The starting design is a 112-residue nanobody (VHH) that sits with all three CDR loops against a DUF3841 domain-containing protein from Limosilactobacillus fermentum. All structures and binding effects described here are computed predictions, not measurements.

Target sequence: MATPIWAWYWMNFQHRRPDFRMDRDFDDQVCMEIEIDEAQILLSDFENWHFVLNDWYLAKVSNEDDWNRQEAWFDQLPAARQTRVKERSWQQIFDITPAHGDWTRKGDCVQGCFWQLNRNQVRRAWRLRKGKRMVELGVPTLSK

Starting design: EVQLVESGGGLVQAGGSLRLSCVASGIKFGYGYLAWYRQPPGNERDWVATIVGRNTAYADSVKGRFTVSRDNAKNTLYLQMNSLEPEDTATYYCWDYRHRIWGQGTLVTVSS

Here is the predicted structure of the unmutated complex.
Amino acid sequence: MATPIWAWYWMNFQHRRPDFRMDRDFDDQVCMEIEIDEAQILLSDFENWHFVLNDWYLAKVSNEDDWNRQEAWFDQLPAARQTRVKERSWQQIFDITPAHGDWTRKGDCVQGCFWQLNRNQVRRAWRLRKGKRMVELGVPTLSK
Amino acid sequence: EVQLVESGGGLVQAGGSLRLSCVASGIKFGYGYLAWYRQPPGNERDWVATIVGRNTAYADSVKGRFTVSRDNAKNTLYLQMNSLEPEDTATYYCWDYRHRIWGQGTLVTVSS
Repeated sequence: MATPIWAWYWMNFQHRRPDFRMDRDFDDQVCMEIEIDEAQILLSDFENWHFVLNDWYLAKVSNEDDWNRQEAWFDQLPAARQTRVKERSWQQIFDITPAHGDWTRKGDCVQGCFWQLNRNQVRRAWRLRKGKRMVELGVPTLSK
Repeated sequence: EVQLVESGGGLVQAGGSLRLSCVASGIKFGYGYLAWYRQPPGNERDWVATIVGRNTAYADSVKGRFTVSRDNAKNTLYLQMNSLEPEDTATYYCWDYRHRIWGQGTLVTVSS
């Protein structure tokens, strides 16, 4: 079974190329802009996805009182119910509708998961260089 | 103007404790994704601990010894460090994911 491939969809509430000039970890790597059918990719909110990764309950909160109530409610549940409630809460990672504020930033950073990348799906590519302009690379032509 | 300012670092003997603070101005932490990282001398920046809402996660090397917490009324993130070891010597940075900002760092030196 092939492992999934991950890509960025939104960054900073924008569908734009990220700026990696100050990020040491991406120096001398290649960034690709791809086009993929939405039916072939699973989009999720990056911040909220970390709740799944860390096995955390993802509460819907809109203010501090709401936050305190939901945490107190969750903490009082029996362990088996905590597991079910927590797992159900993770469905929220697929809600990428943008929201701004102190209590949610969903849609700020959206990731995509898919299983296959073909050459004809790569539109543009760049070599990343710390502190310098990215260098656009030639991409294989669509005909092949 | 948005800033994170760490404090509380210093020299401490092995086995000792320190409490680091990170105060934000120009933003409110809210429910946000906050973290502590550290950079040992001559090494890469390593993740230490994360807090999102009330949920916490820790690097294996600090689990059981360090506690991350927050006080939204004071707009402050904390790292309580107990049972310190010389390997904990590093500059400690706070990170606010939602605002994409780092603090300036605070140096912790643990002597034997």

Numbering runs sequentially along each chain, with no antibody scheme. In CDR1, Y31 packs on the target's F51, V61, W67 and W103, and Y33 on its E47 and H50. CDR2 covers the target's W56 and reaches its acidic E71 and D75 through R54. In CDR3, R98 and R100 form salt bridges with the target's E47 and D108.

## Round 1: G32Y, T56V

The binder's G32 only grazes the target's D102, and T56 only grazes the target's W56. The predicted interaction with the target benefits from G32Y with T56V, and this becomes the best design so far.

Y32 hydrogen-bonds to the target's E47 and packs on W103, T104 and R105, while V56 stays peripheral. The binder shifts, taking Y31 toward the target's E64 and N68. Filling the space beside a glycine is the likelier source of the gain, though the mutations are not tested separately.

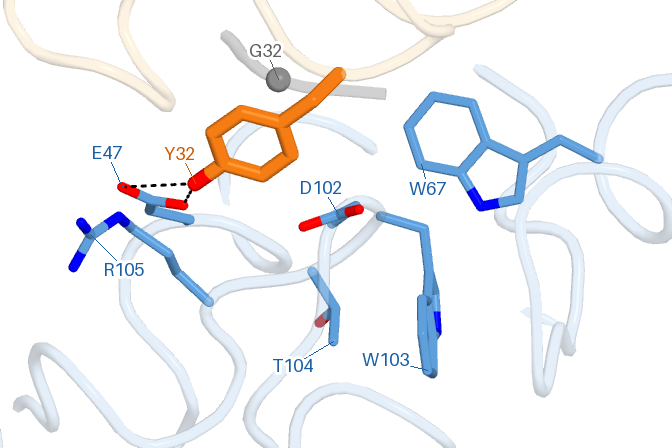
G32Y is shown with the old side chain in gray, the new one in orange, and target residues including E47, W103 and R105 in blue. Throughout, dashed lines are the polar contacts of just the one model drawn; the description keeps to bonds found in a majority of the models.

## Round 2: Y32G, R100A

Y32G removes the ring lying on the target's W103, T104 and R105. R100A removes an arginine that pairs with the target's D108 but sits near the like-charged R105. The predicted call is reduced binding, so neither is kept.

G32 only brushes the target's D102, A100 has no steady contact, and Y31 slides back toward the target's F51. Lost packing, the lost salt bridge or both could be responsible.

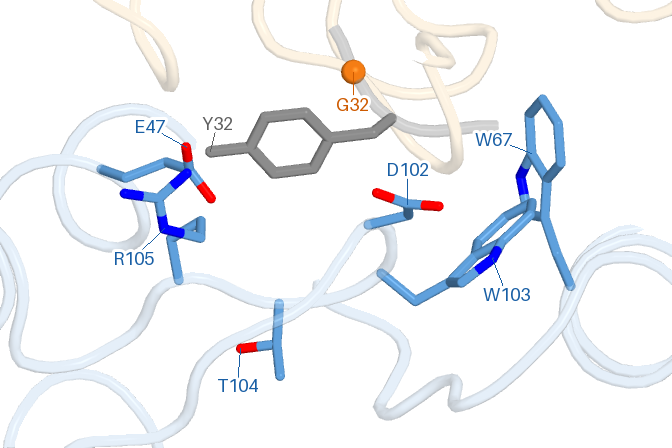
Y32G is shown with the target's E47, W103, T104 and R105.

## Round 3: N55R, R98N

The binder's N55 packs on the target's W56, and R98 now forms a salt bridge with the target's D102. Binding-wise, the N55R/R98N variant is predicted to be impaired, and it is dropped.

R55 keeps the packing and adds a salt bridge to the target's D75. N98 hydrogen-bonds to the target's D102 and R105 but cannot supply a charge. One salt bridge replaces another, so the contacts do not clearly explain the decline.

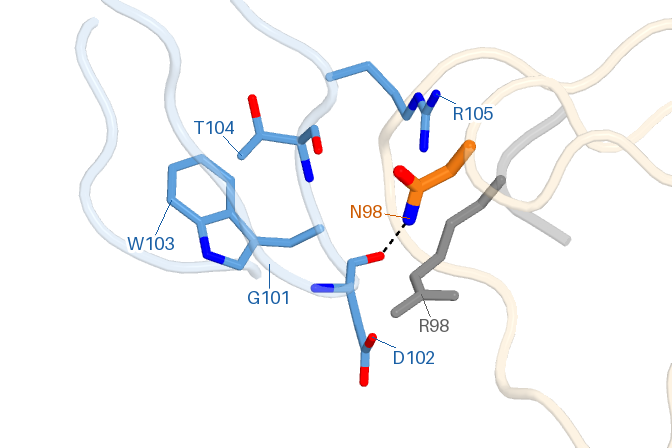
R98N is shown with the target's D102 and R105.

## Round 4: Y32F, R100K

Y32F removes the hydroxyl from a tyrosine that hydrogen-bonds to the target's E47, and R100K changes the residue paired with the target's D108. In this variant the modelled interaction is weakened, and the round 1 design stays.

K100 keeps the salt bridge, but F32 makes only glancing contacts, and Y31 loses its hydrogen bond to the target's E64. In this pose, the hydroxyl may help seat the ring.

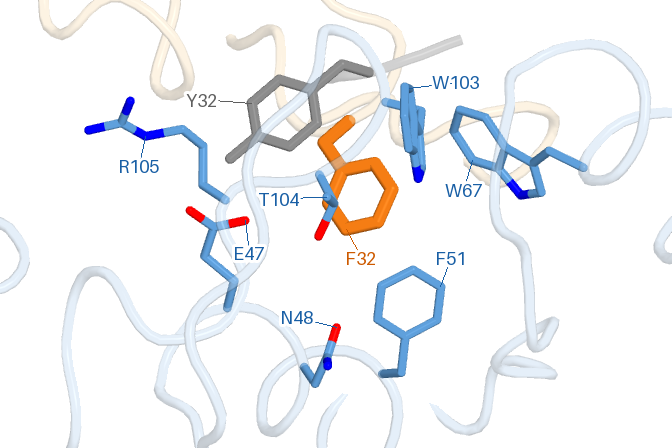
Y32F is shown with the target's E47, F51, W67 and W103.

## Round 5: R54K, A57I

The binder's R54 packs on the target's E71 and A72, with a backbone hydrogen bond to E71 and a salt bridge to D75. A57 rests on the target's W56. The predicted grip of the R54K/A57I variant loosens, and it is set aside.

K54 keeps the salt bridge but loses the hydrogen bond and the A72 contact, while I57 finds no new partner. The binder also shifts, pulling Y31 off the target's E64 and N68, so the cost may lie partly in the altered fit.

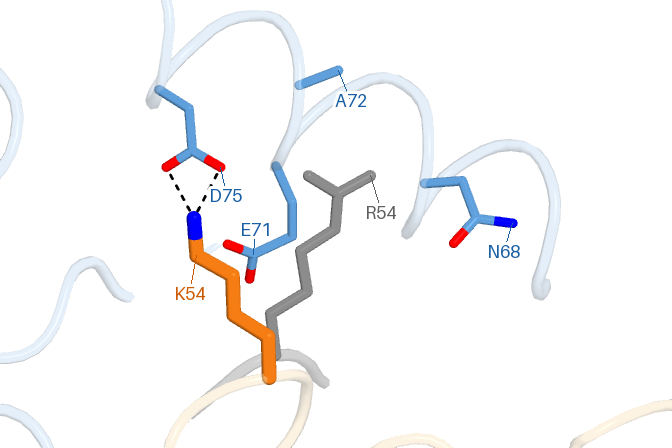
R54K is shown with the target's E71, A72 and D75.

## Round 6: Y33F, G53D

The binder's Y33 hydrogen-bonds to the backbone of the target's E47 and packs on F51, while G53 lies just against the target's W67 and E71. If tested, Y33F with G53D is expected to come out far behind the best design so far, and it goes no further.

No reliable bound structure emerges. Plausibly, the aspartate is repelled by the target's E71 while the phenylalanine gives up a useful hydrogen bond.

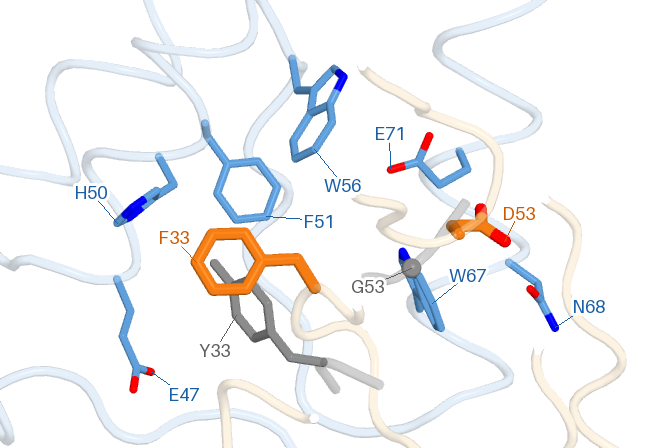
Y33F and G53D are shown with the target's E47, F51, W67 and E71.

## Round 7: G30Y, R100Q

The binder's G30 lightly touches the target's E64, and R100 pairs with the target's D108. The computed interaction suffers with G30Y and R100Q, and both are discarded.

The variant's placement is uncertain. Glutamine cannot form the salt bridge, and tyrosine may restrict a loop that relies on glycine's flexibility.

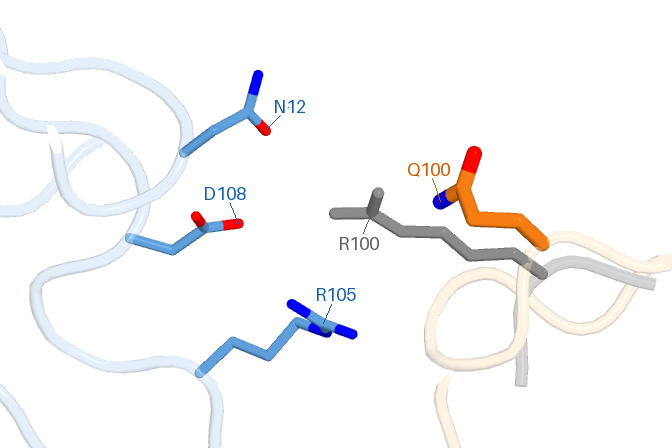
R100Q is shown with the target's N12, R105 and D108, with the variant laid onto the earlier design's pose.

## Round 8: Y32F, N55Q

Y32F again changes the binder's hydrogen-bonding partner for the target's E47, while N55Q lengthens a side chain resting on the target's W56. The prediction is for reduced binding, so the round 1 design remains.

There is no dependable pose to inspect. The result agrees with round 4 in suggesting that the hydroxyl helps here, though Y32F is never tried alone.

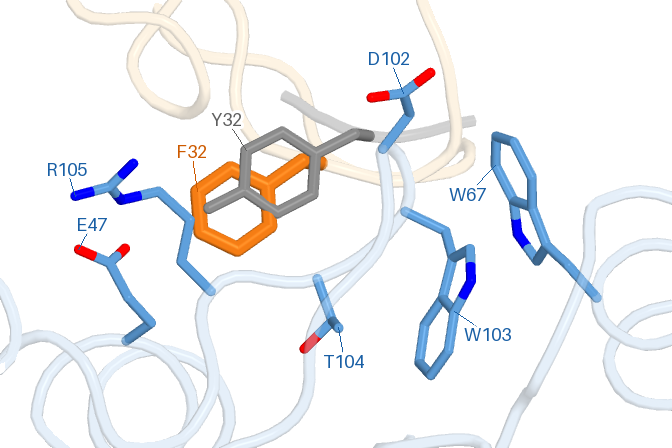
Y32F is shown with the target's E47, W103 and R105.

## Round 9: V52D, A57P

The binder's V52 nestles among the target's F51, W56 and W67, and A57 also packs on W56. Predicted binding of the V52D/A57P variant is severely impaired, and it is dropped.

No convincing complex is modelled. Burying a carboxylate among aromatic rings is usually costly, and proline may distort the backbone of CDR2.

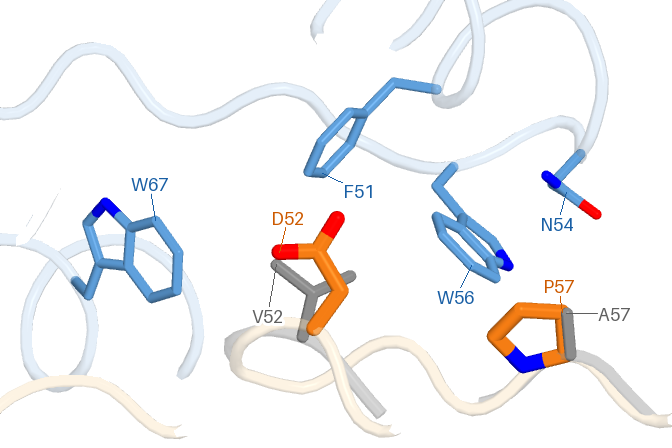
V52D and A57P are shown with the target's F51, W56 and W67, with the variant laid onto the earlier design's pose.

## Round 10: G30R, G53R

Both mutations replace binder glycines that make little contact, G30 near the target's E64 and G53 near its W67 and E71. In the G30R/G53R variant the predicted interaction is weakened, and neither is kept.

R30 forms a salt bridge with the target's E64. R53 packs on the target's W67, hydrogen-bonds to N68 and pairs with E71. However, the binder shifts, and Y31 and Y32 lose their hydrogen bonds to the target's E64 and E47. The new charge pairs may not repay that disturbance to CDR1.

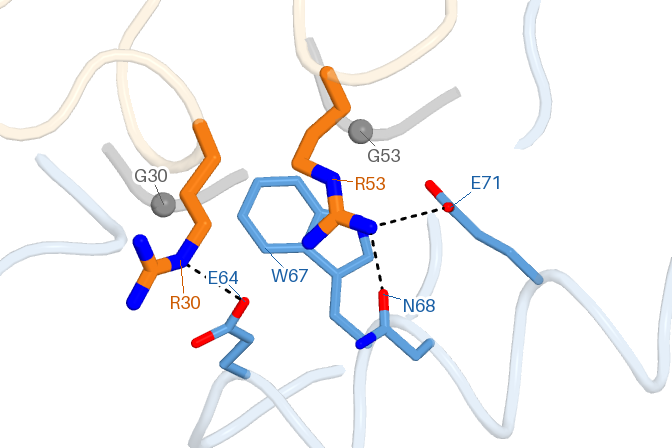
G53R and G30R are shown with the target's E64, W67, N68 and E71.

## Round 11: V52I, R54K, N55K, Y97Q

In CDR2, V52 packs on the target's F51, W56 and W67, R54 engages its E71, A72 and D75, and N55 rests on its W56. In CDR3, Y97 hardly reaches the target's R105. The modelled grip tightens with V52I, R54K, N55K and Y97Q, making this the best design so far.

The binder settles into a new pose. I52 packs on the target's H50 and F51, and Q97 on F46. K54 now pairs with the target's E64, packs on W67 and hydrogen-bonds to N68, while K55 lies across W56 and W67 and pairs with E71. Lysine suits this helix because its carbon chain can cover tryptophan while its tip meets glutamate. Since R54K is also part of round 5, the gain probably depends on the combination.

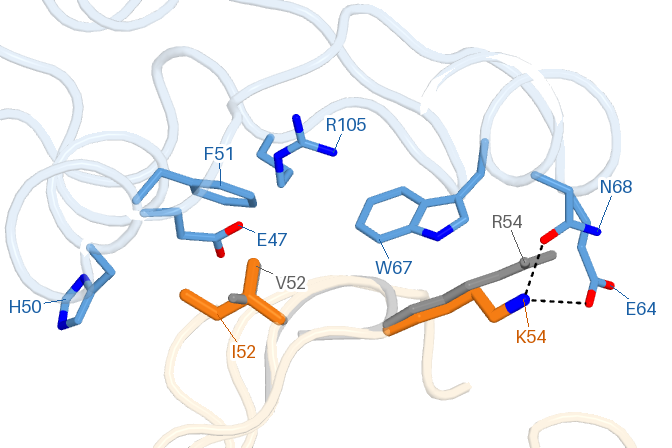
R54K and V52I are shown with the target's H50, F51, E64, W67 and N68, with the old binder laid onto the new pose.

## Round 12: Y32N, Y33S, K54R, Q97Y

Y32 now only skims the target's E47, whereas Y33 packs on its F46, E47 and H50. K54 engages the target's E64, W67 and N68, and Q97 its F46. With Y32N, Y33S, K54R and Q97Y, the variant is predicted to fall far behind, so the round 11 design stays.

N32 hydrogen-bonds to the target's R105 and S33 to E47, but serine leaves F46 and H50 uncovered. R54 keeps only the W67 contact, and Y97 makes little contact with F46. The new hydrogen bonds apparently cannot make up for the lost packing and salt bridge.

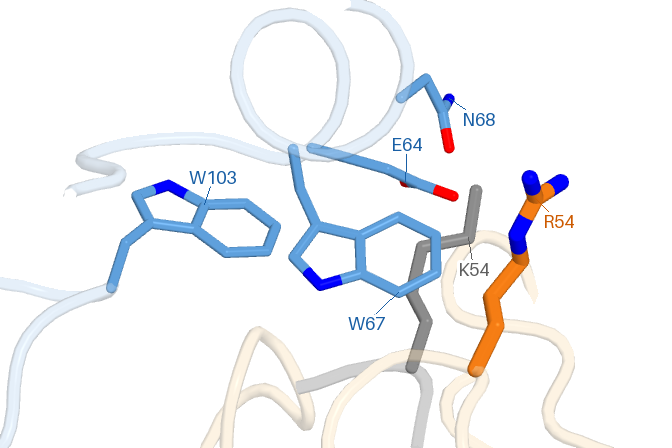
K54R is shown with the target's E64, W67 and N68.

## Round 13: G30H, K55N

The binder's G30 just reaches the target's D102, while K55 covers the target's W56 and W67 and pairs with E71. The predicted interaction suffers with G30H and K55N, and they are left behind.

H30 packs on the target's D102, but N55 retains only W56, and K54 loses its salt bridge to the target's E64. Losing both charge pairs on this helix is a plausible cause.

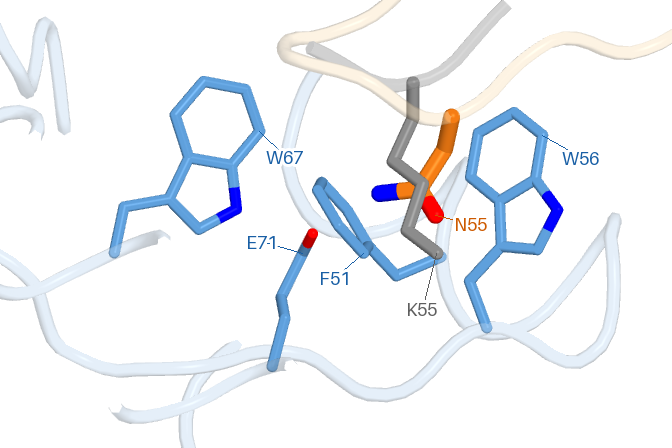
K55N is shown with the target's W56, W67 and E71.

## Round 14: G30Y, Y33D, K54T, R98H

The binder's Y33 packs around the target's E47, and K54 pairs with the target's E64. G30 and R98 make only light contacts, near the target's D102 and R105 respectively. The predicted call for G30Y, Y33D, K54T and R98H is sharply reduced binding, and none is kept.

The variant has no trustworthy pose. An acid replacing the ring beside E47 and the removal of E64's partner are both likely liabilities.

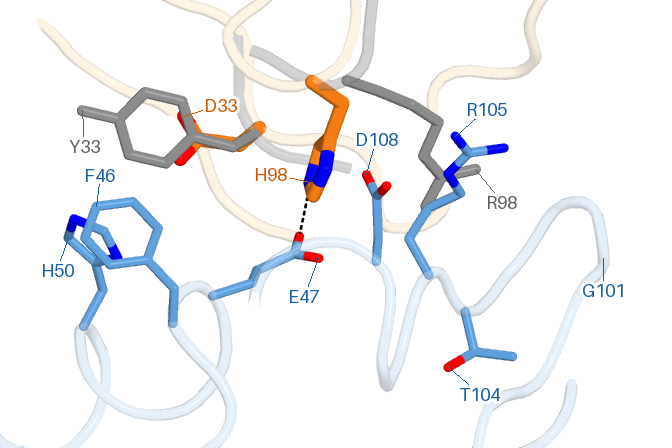
R98H and Y33D are shown with the target's F46, E47, H50 and R105.

## Round 15: Y33F, I52K, K55R, R100T

Y33 and I52 together cover the target's F46, E47, H50 and F51. K55 pairs with the target's E71, and R100 brushes its M11 and N12. Binding-wise, the Y33F/I52K/K55R/R100T variant is computed to be impaired, and it is set aside.

F33 packs on the target's E47, H50, F51 and W56, and T100 on F46. K52 forms a salt bridge with the target's E47, and R55 with E71 and D75. Yet the binder shifts, and K54 loses its hold on the target's E64, W67 and N68, which may outweigh these additions.

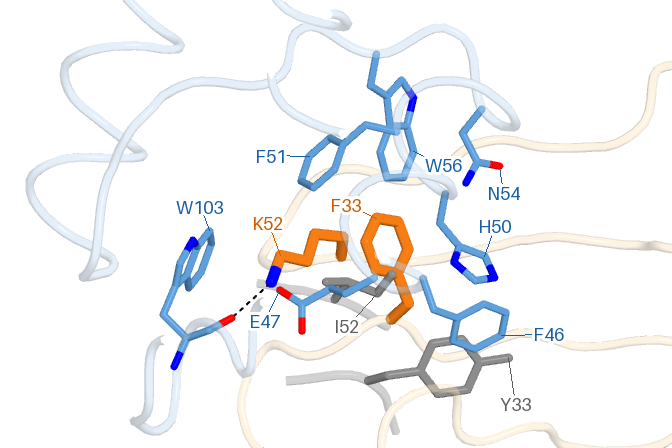
Y33F and I52K are shown with the target's E47, H50, F51, W56 and W103.

## Round 16: Y32G, K54R, K55N, Q97L

The binder's Y32 grazes the target's E47, K54 and K55 pair with its E64 and E71, and Q97 packs on its F46. With Y32G, K54R, K55N and Q97L, the predicted interaction is roughly preserved, and the round 11 design remains the best so far.

R54 reaches both glutamates, perhaps compensating for N55, and R98 gains a salt bridge to the target's E47. L97 still packs on F46. Removing the ring at 32 seems tolerable now, probably because it does little in this pose.

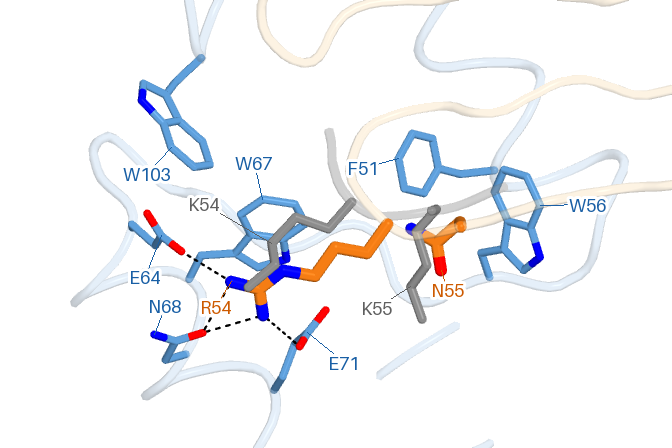
K54R and K55N are shown with the target's W56, E64, W67 and E71.

## Round 17: G30H, R98Y

The binder's G30 skims the target's D102, and R98 hovers near the target's N12, R105 and D108 without a firm contact. The predicted grip of the G30H/R98Y variant loosens, and it is not retained.

Y98 packs on and hydrogen-bonds to the target's R105, while H30 remains marginal. The contacts do not explain the loss, but G30H also features in round 13, hinting that the loop prefers glycine.

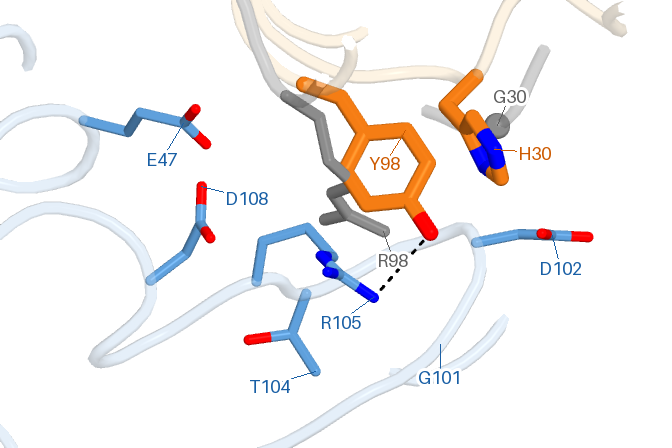
R98Y and G30H are shown with the target's D102, R105 and D108.

## Round 18: G53R, R98Y

The binder's G53 has no steady contact in this pose, and R98 lies loosely near the target's R105 and D108. If tested, G53R with R98Y is predicted to come out ahead of the best design so far, and both are kept.

R53 packs among the target's F51, V61, W67 and W103 and hydrogen-bonds to the backbone of A59. Y98 packs on the target's F13, R105 and D108, although K54 loses its hydrogen bond to the target's N68. Arginine's long chain and flat, charged tip suit an aromatic pocket, which it does not fill in round 10. Both mutations appeared earlier alongside a change at G30, so the pose and that glycine may both matter.

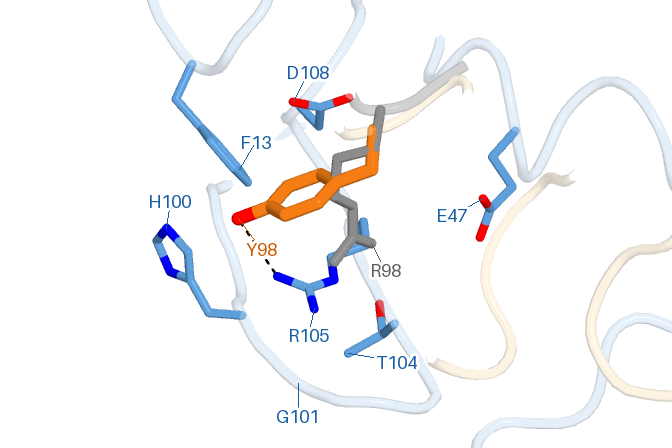
R98Y is shown with the target's F13, R105 and D108.

## The final design

The round 18 design is the best overall. It carries G32Y, V52I, G53R, R54K, N55K, T56V, Y97Q and R98Y, and is predicted to bind far better than the start, with moderate confidence in the modelled interface.

Final design: EVQLVESGGGLVQAGGSLRLSCVASGIKFGYYYLAWYRQPPGNERDWVATIIRKKVAYADSVKGRFTVSRDNAKNTLYLQMNSLEPEDTATYYCWDQYHRIWGQGTLVTVSS

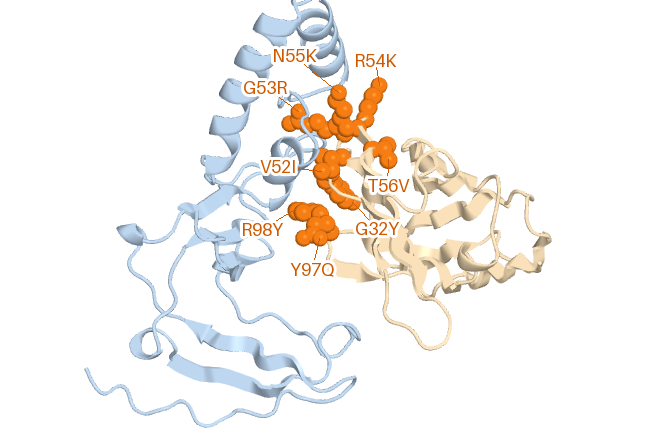
The final complex is shown with the target in pale blue, the binder in pale orange, and side chains that differ from the start as orange spheres.

The predictions favor a CDR2 that serves both the aromatic and the acidic parts of this target. That means a hydrophobic residue at binder position 52 against the target's H50 and F51, and arginine at 53 in the pocket formed by F51, V61, W67 and W103. Long basic side chains at 54 and 55 pair with the target's E64 and E71, although an arginine at 54 can sometimes cover both.

They also favor tyrosines at binder position 31 against the target's D102 and W103, at 33 across F46, E47 and H50, and at 98 against F13 and R105. The value of Y32 depends on the pose. Position 97 appears to accept glutamine or leucine on the target's F46, and R100 supplies a salt bridge to its D108.

The changes to avoid are acids at binder positions 33, 52 or 53, replacement of Y33 or G30, and new charge pairs that displace existing contacts. Every mutation was tried in combination, so these preferences are inferences that depend on the neighboring residues and the pose.